# Side-chain swaps in a nanobody designed against a DUF4224 protein

The nanobody (VHH) covered one face of a helix and the adjoining loop on its target, a DUF4224 domain-containing protein from Comamonadaceae.

Target sequence: MSDLTLSPDEIAAITGYRSSTRQLNQLHARGFVRAYIGPRGVVLERAHYEAVCRGEYDKRPERKAANLDFLRVGRSVA

Starting nanobody: QVQLQESGGGLVQAGGSLRLSCKASGIDISDHLMTWYRQAPGKERELVALISTGGAIYTVDSVKGRFTISRDNVQNTVYLEMNNLKPEDTAVYYCNARGLFSPPEYWGQGTQVTVSS

Structure prediction before any mutation:
């Protein structure tokens, strides 16, 4: 689990803050759109961090066609 | 029920301007990361700009200085002011909201922006 996400020490080092709110605000401002606050503080996926650092930004998550079709059908009928 | 409704798209000449709006219902945008994405035909979706819950703004280099994201927490609406539009800005523009504490994510249906040369 921790190998998939950056450690609290890594988050503090890259943001320069200890406050989860300030950490998250800075991460979002740098394009880390997938960062959020979990039970143990800010969660940032290592793959996402690396992709943003290479200039590869997060893309719209591909939703399964069945899930999207289900939602559209329900909304259309209503 | 959460809905994000984009508006303000259309056909515009190169060098022109448009202002996109994303009106939210069912969530409070002040508690969400609000992001504009775009997707041109045959291309992968790309981030354009975002505004964090703390008001911090990120804009990708290709539109920096031309596009401005803002929000109105009273109207529960996020805006994308697009100036000096170029044909390469032609895309469907999508509004996205992400919560702070979990990855629930909401998308609008998109609004078409077409920039003619």

All structures and binding effects were computed, and experiments would be needed to confirm them. Each variant was built on and compared with the template, the best design up to that point. Numbering was sequential along each chain, without an antibody scheme, and residues belong to the nanobody unless marked as the target's.

## CDR2 and CDR3 across the helix and loop

R98Q, G99T and F101I together reduced predicted binding. In the starting CDR3, R98 formed a salt bridge with target D58 while lying near the like-charged target R34, G99 grazed target Y36, and F101 rested on target I37. The variant could not be placed reliably. Glutamine cannot form a salt bridge, which may have contributed.

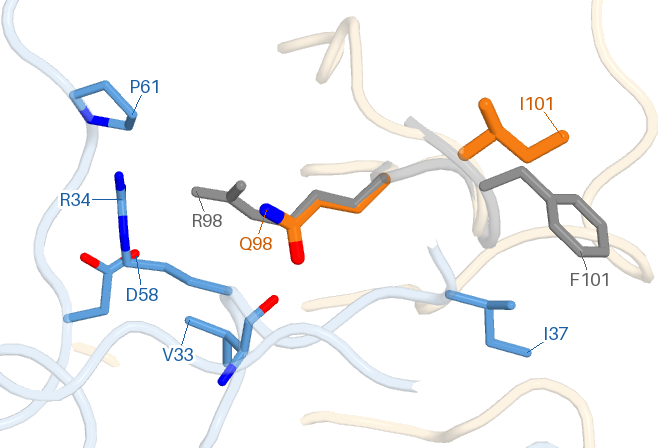
R98Q and F101I overlaid on the template pose near target R34, I37 and D58, with old side chains gray, new ones orange and target residues blue. Throughout, dashed lines are the polar contacts of just the one model drawn; a bond that most other predictions lack is treated as absent in the text.

A variant carrying A56I, R98Q and F101I scored below the template. It repeated two CDR3 swaps and enlarged A56 in CDR2, which had sat against target A29. Its binding geometry was uncertain, so crowding at the helix could not be distinguished from losses at the loop.

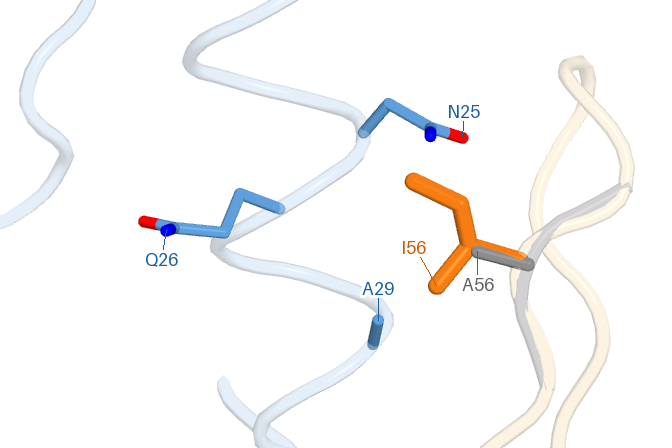
A56I on the template pose, beside target N25, Q26 and A29.

S52T, R98Q and L100I ranked worse as a set. S52 had hydrogen-bonded to target N25 and touched target H28, while L100 lay against target L24 and shared a backbone hydrogen bond with target I37. No dependable complex emerged. R98Q was common to all three variants so far, making it a plausible but unisolated cause.

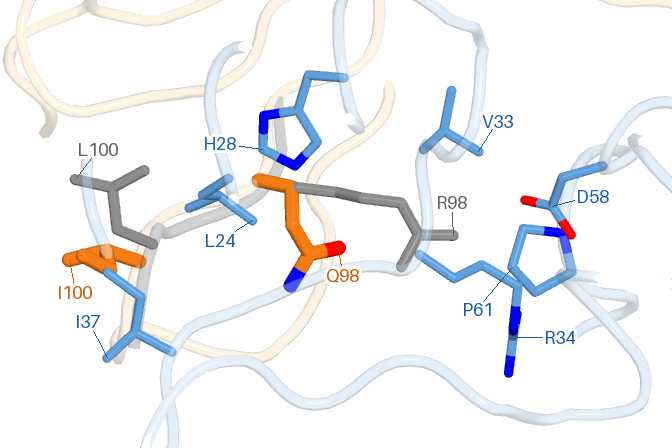
L100I and R98Q on the template pose, near target L24, R34, I37 and D58.

A56R alone was expected to reduce affinity. The alanine's methyl group had met target A29, and the arginine variant had no clear placement. A long, charged side chain probably suited this small nonpolar contact poorly.

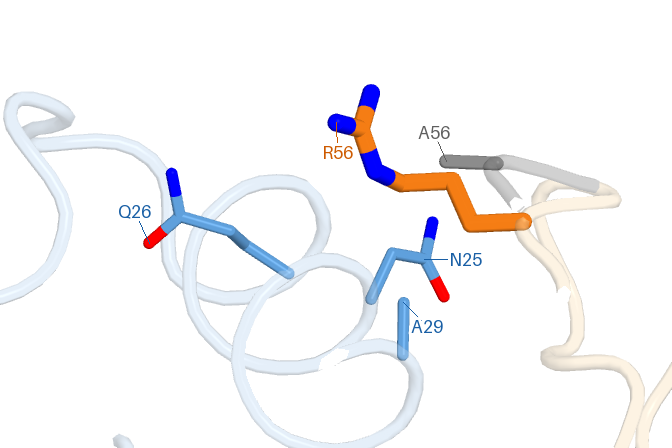
A56R beside target N25, Q26 and A29.

With L50I, G55T and Y58L in CDR2, predicted binding was reduced. L50 had contacted target H28, and G55 had brushed target N25. Y58 had spread across target A29, R30, G31 and Y57, hydrogen-bonding to the last. Leucine lacks both ring and hydroxyl, but without a reliable model the loss could not be assigned to one swap.

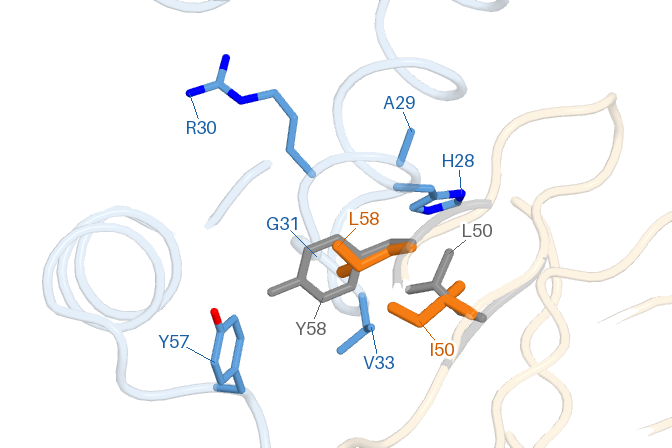
Y58L and L50I on the template pose, near target H28, A29, R30 and Y57.

With G99S, L100I and F101R in CDR3, predicted binding was improved, and this variant became the template. In a shifted pose, I100 preserved the packing against target L24 and the backbone bond to target I37, while S99 still only grazed target Y36. R101 exchanged the phenylalanine's packing against target I37 for glancing contact with target Y36 and I37. These contacts did not explain the gain.

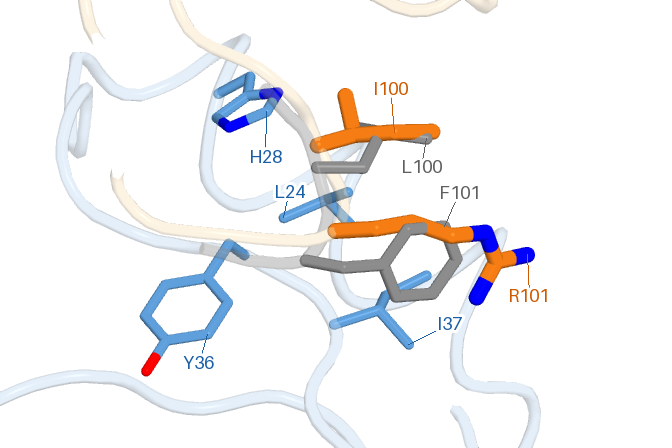
L100I and F101R near target L24, Y36 and I37, with the old binder laid onto the new pose.

The combination of L50A, I57Y and S99R scored far below the new template. It shortened the leucine beside target H28 and put bulky groups where I57 and S99 had skimmed target A29 and Y36, respectively. Either lost packing or crowding could have mattered, but the variant's orientation was unresolved.

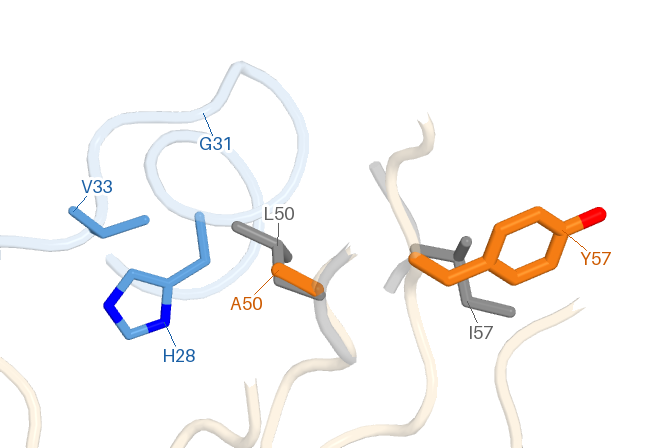
I57Y and L50A on the template pose, near target H28, G31 and V33.

## CDR2 against the helix

G54L was expected to enhance affinity greatly and was carried forward. The glycine had made a backbone hydrogen bond to target N25, whereas the leucine packed against that residue. The nanobody shifted, and L50 lost its close contact with target H28. The single swap accounted for the gain, probably by covering more of the helix, although the repositioning may also have helped.

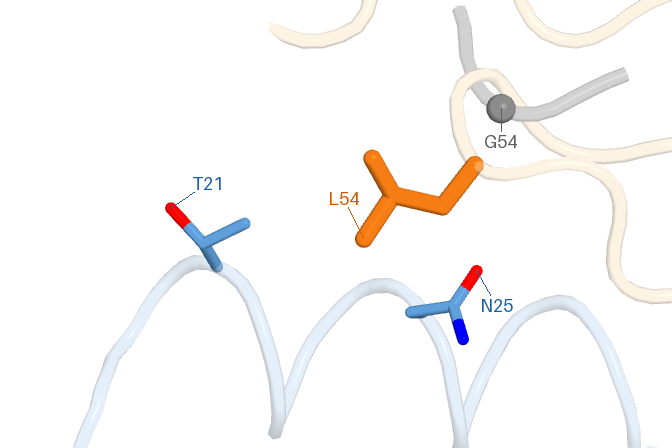
G54L beside target T21 and N25.

Y58F, S99L and R101G together ranked far worse and gave no trustworthy complex. Phenylalanine lacked the hydroxyl available to Y58 for its hydrogen bond with target Y57. S99 and R101 had touched the target loop only lightly, so any effect of replacing them might have come through the shape of CDR3.

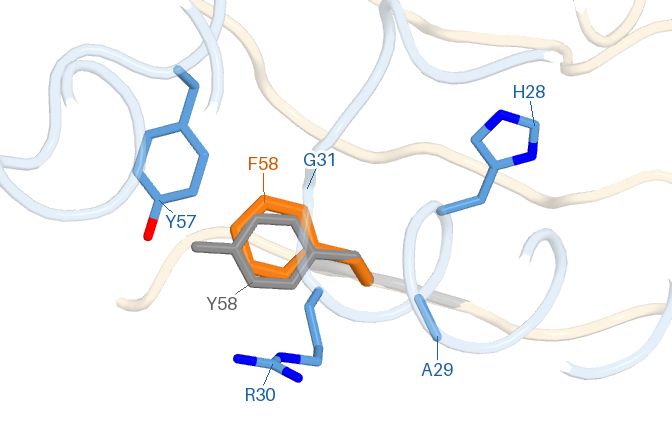
Y58F on the template pose, near target A29, R30, G31 and Y57.

L50N by itself sharply reduced predicted binding. The leucine by then made only marginal contact with target H28, G31 and V33, yet the asparagine variant could not be positioned with confidence. Such light contacts hardly explained the loss, and leucine may instead have supported the nanobody's own binding surface.

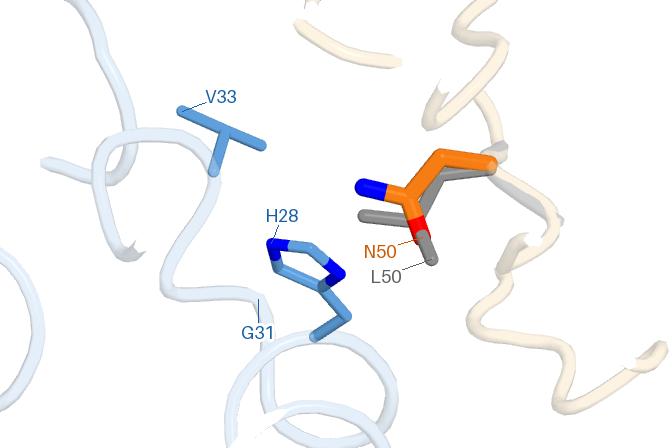
L50N on the template pose, near target H28, G31 and V33.

A variant with L54N, A56L and R101D scored far below the template. It replaced the leucine lying on target N25, added bulk against target A29 and reversed a charge near target Y36 and I37. Its contacts were undetermined, though the earlier gain from L54 made that residue's removal a likely contributor.

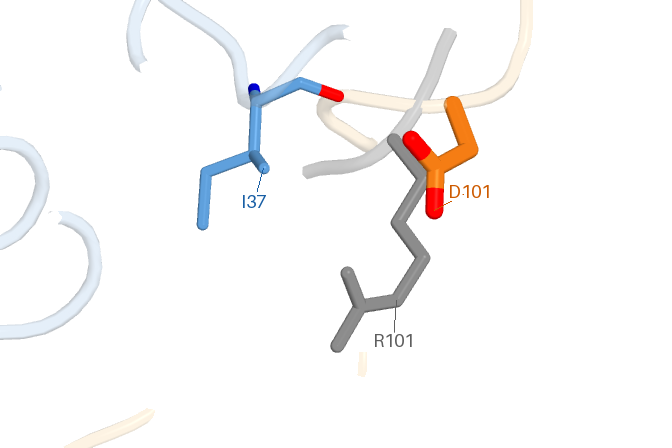
R101D on the template pose, beside target I37.

## Contacts around target L24, A29 and R34

I100S was expected to reduce affinity greatly. Isoleucine had supplied packing against target L24 and a backbone bond to target I37, and no reliable arrangement was found with serine. Because serine has the same backbone groups, the likelier problem was a small polar side chain facing the target's leucine.

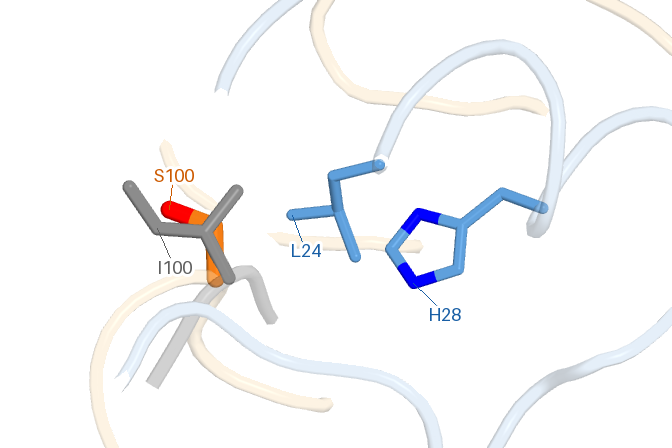
I100S beside target L24 and H28.

Predicted binding was strongly reduced by Y58D, R98F and S99F together. Aspartate replaced the ring spanning target A29, R30, G31 and Y57, while phenylalanines replaced the arginine resting on target R34 and the serine near target Y36. The model was too uncertain to show which change mattered.

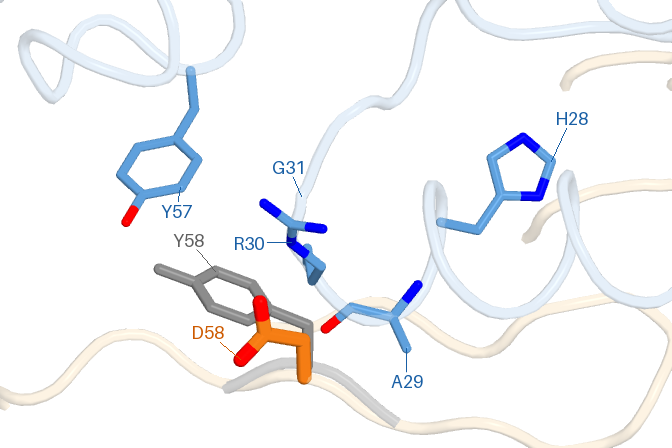
Y58D on the template pose, near target A29, R30, G31 and Y57.

Y58H, R101H and P104A together ranked better, and all entered the template. H58 retained only the packing against target A29, H101 remained at the fringe of target Y36 and I37, and position 104 had no persistent contact before or after. As the pose moved, R98 gained packing against target V33, and P103 against target Y36. These indirect gains may have outweighed the tyrosine's lost contacts, but no swap could be credited alone.

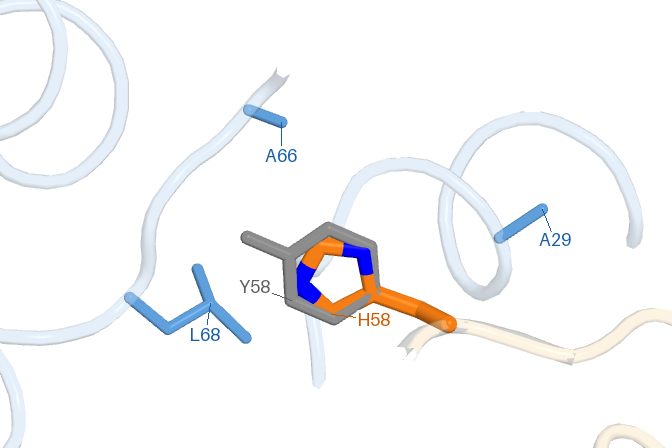
Y58H near target A29, A66 and L68, with the old binder laid onto the new pose.

L33F, S52R and I100V gave a variant that scored far below this template. L33 in CDR1 had nestled against target H28 and V33, S52 had hydrogen-bonded to target N25, and I100 had met target L24. Enlarging the first two and trimming the third may have spoiled the fit, although no credible pose was available to show it.

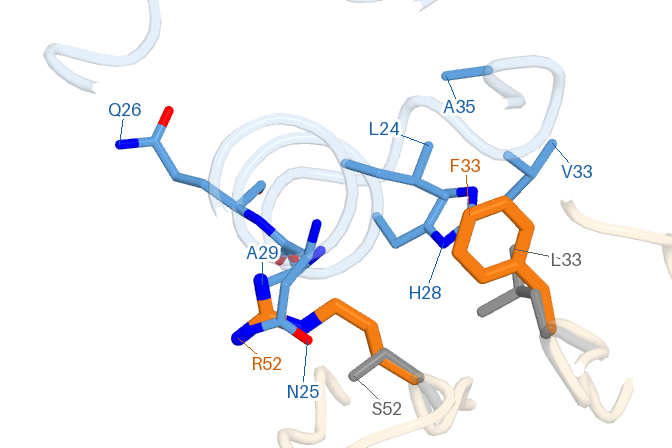
L33F and S52R on the template pose, near target N25, H28 and V33.

The single swap R98E greatly reduced predicted binding. R98 had lain against target V33 and R34 despite sharing the latter's positive charge. Glutamate might have seemed the better partner, yet it left the complex poorly defined. Arginine's long side chain may have contributed more through packing than it cost in repulsion.

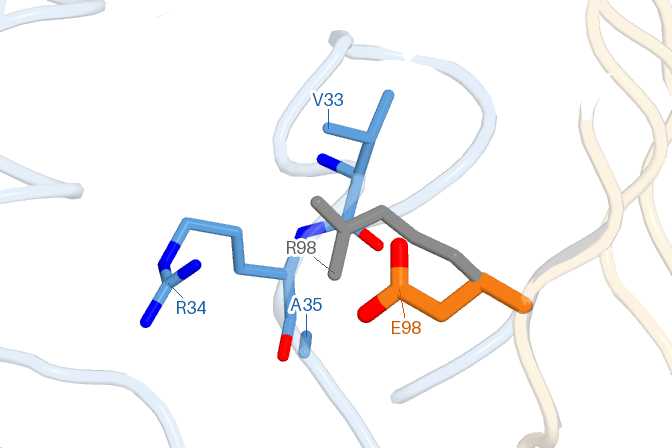
R98E on the template pose, near target V33, R34 and A35.

## Positions facing target N25 and H28

D28T, S52T and H58Y left predicted binding essentially unchanged, and the template was retained. In a shifted pose, T52 kept the hydrogen bond to target N25 and added packing against target H28 and A29. Y58, like the histidine, packed only against target A29, and position 28 had no lasting contact in either form. The added contacts brought no net benefit.

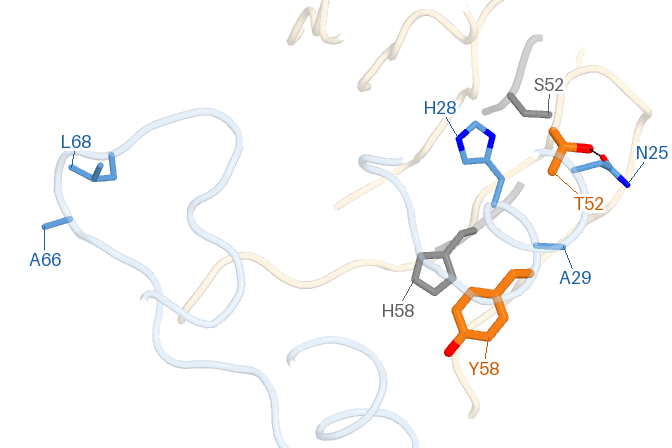
S52T and H58Y near target N25, H28 and A29.

The set S52N, L54Y and I100G ranked worse. The nanobody moved and engaged more of the helix: N52 hydrogen-bonded to target N25 and H28, Y54 covered target T21 and N25, and L50 and A56 gained packing. G100 kept the backbone bond to target I37 but lost contact with target L24. That loss, or glycine's flexibility, may have outweighed the additions in CDR2.

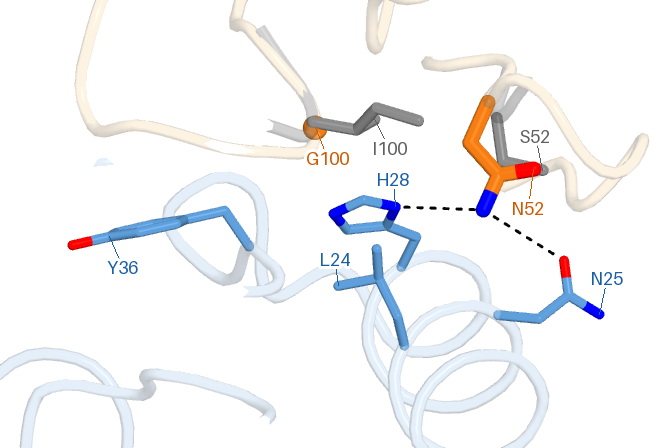
I100G and S52N near target L24, N25 and H28, with the old binder laid onto the new pose.

L50M, S52R and P103G were together expected to reduce affinity markedly. They altered the leucine bordering target H28, A29, G31 and V33, the serine bonded to target N25 and the proline resting on target Y36. New contacts could not be established. Both variants containing S52R fared far worse, suggesting limited room there, although that swap was never tested alone.

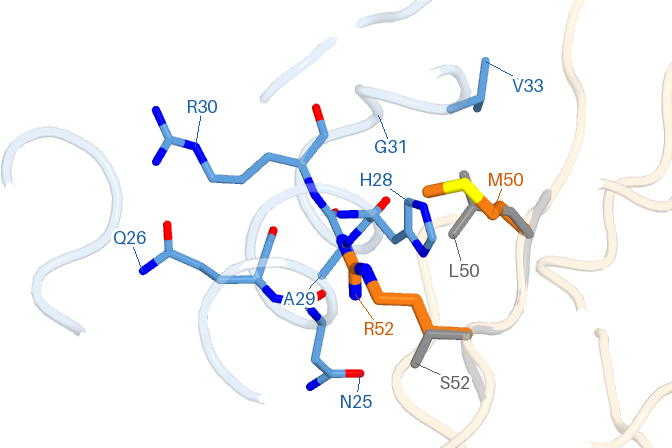
S52R and L50M on the template pose, near target N25, H28, A29 and V33.

## The whole interface

The best design was the template produced by Y58H, R101H and P104A. It ranked far better than the starting nanobody, from which it differed by G54L, Y58H, G99S, L100I, F101H and P104A. Its interface was modelled with confidence and included a salt bridge from framework D61 to target R60.

Final nanobody: QVQLQESGGGLVQAGGSLRLSCKASGIDISDHLMTWYRQAPGKERELVALISTLGAIHTVDSVKGRFTISRDNVQNTVYLEMNNLKPEDTAVYYCNARSIHSPAEYWGQGTQVTVSS

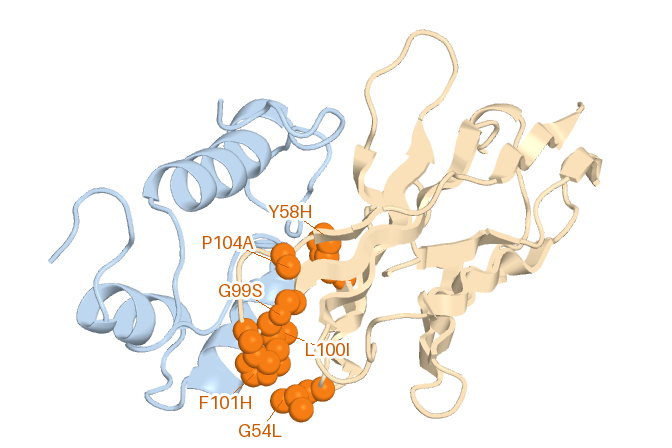
The final complex, with the target pale blue, the nanobody pale orange and side chains that differ from the start as orange spheres.

Along the target helix, the predictions favored leucine at 54 against target N25, the clearest single gain, and a small residue at 56 near target A29. Serine or threonine at 52 supplied a hydrogen bond to target N25, histidine or tyrosine at 58 covered target A29, and L33 bridged target H28 and V33, although these positions were varied only in combination.

In CDR3, the predictions favored a branched hydrophobic residue at 100, touching target L24 while its backbone paired with target I37, and arginine at 98 against target V33 and R34. P103 added packing against target Y36 but was not tested alone. Single swaps argued against asparagine at 50, arginine at 56, glutamate at 98 and serine at 100, and combined swaps argued less firmly against arginine at 52. Overall, the predictions favored close packing on both helix and loop, and neither extra contacts nor an apparent charge match was enough by itself.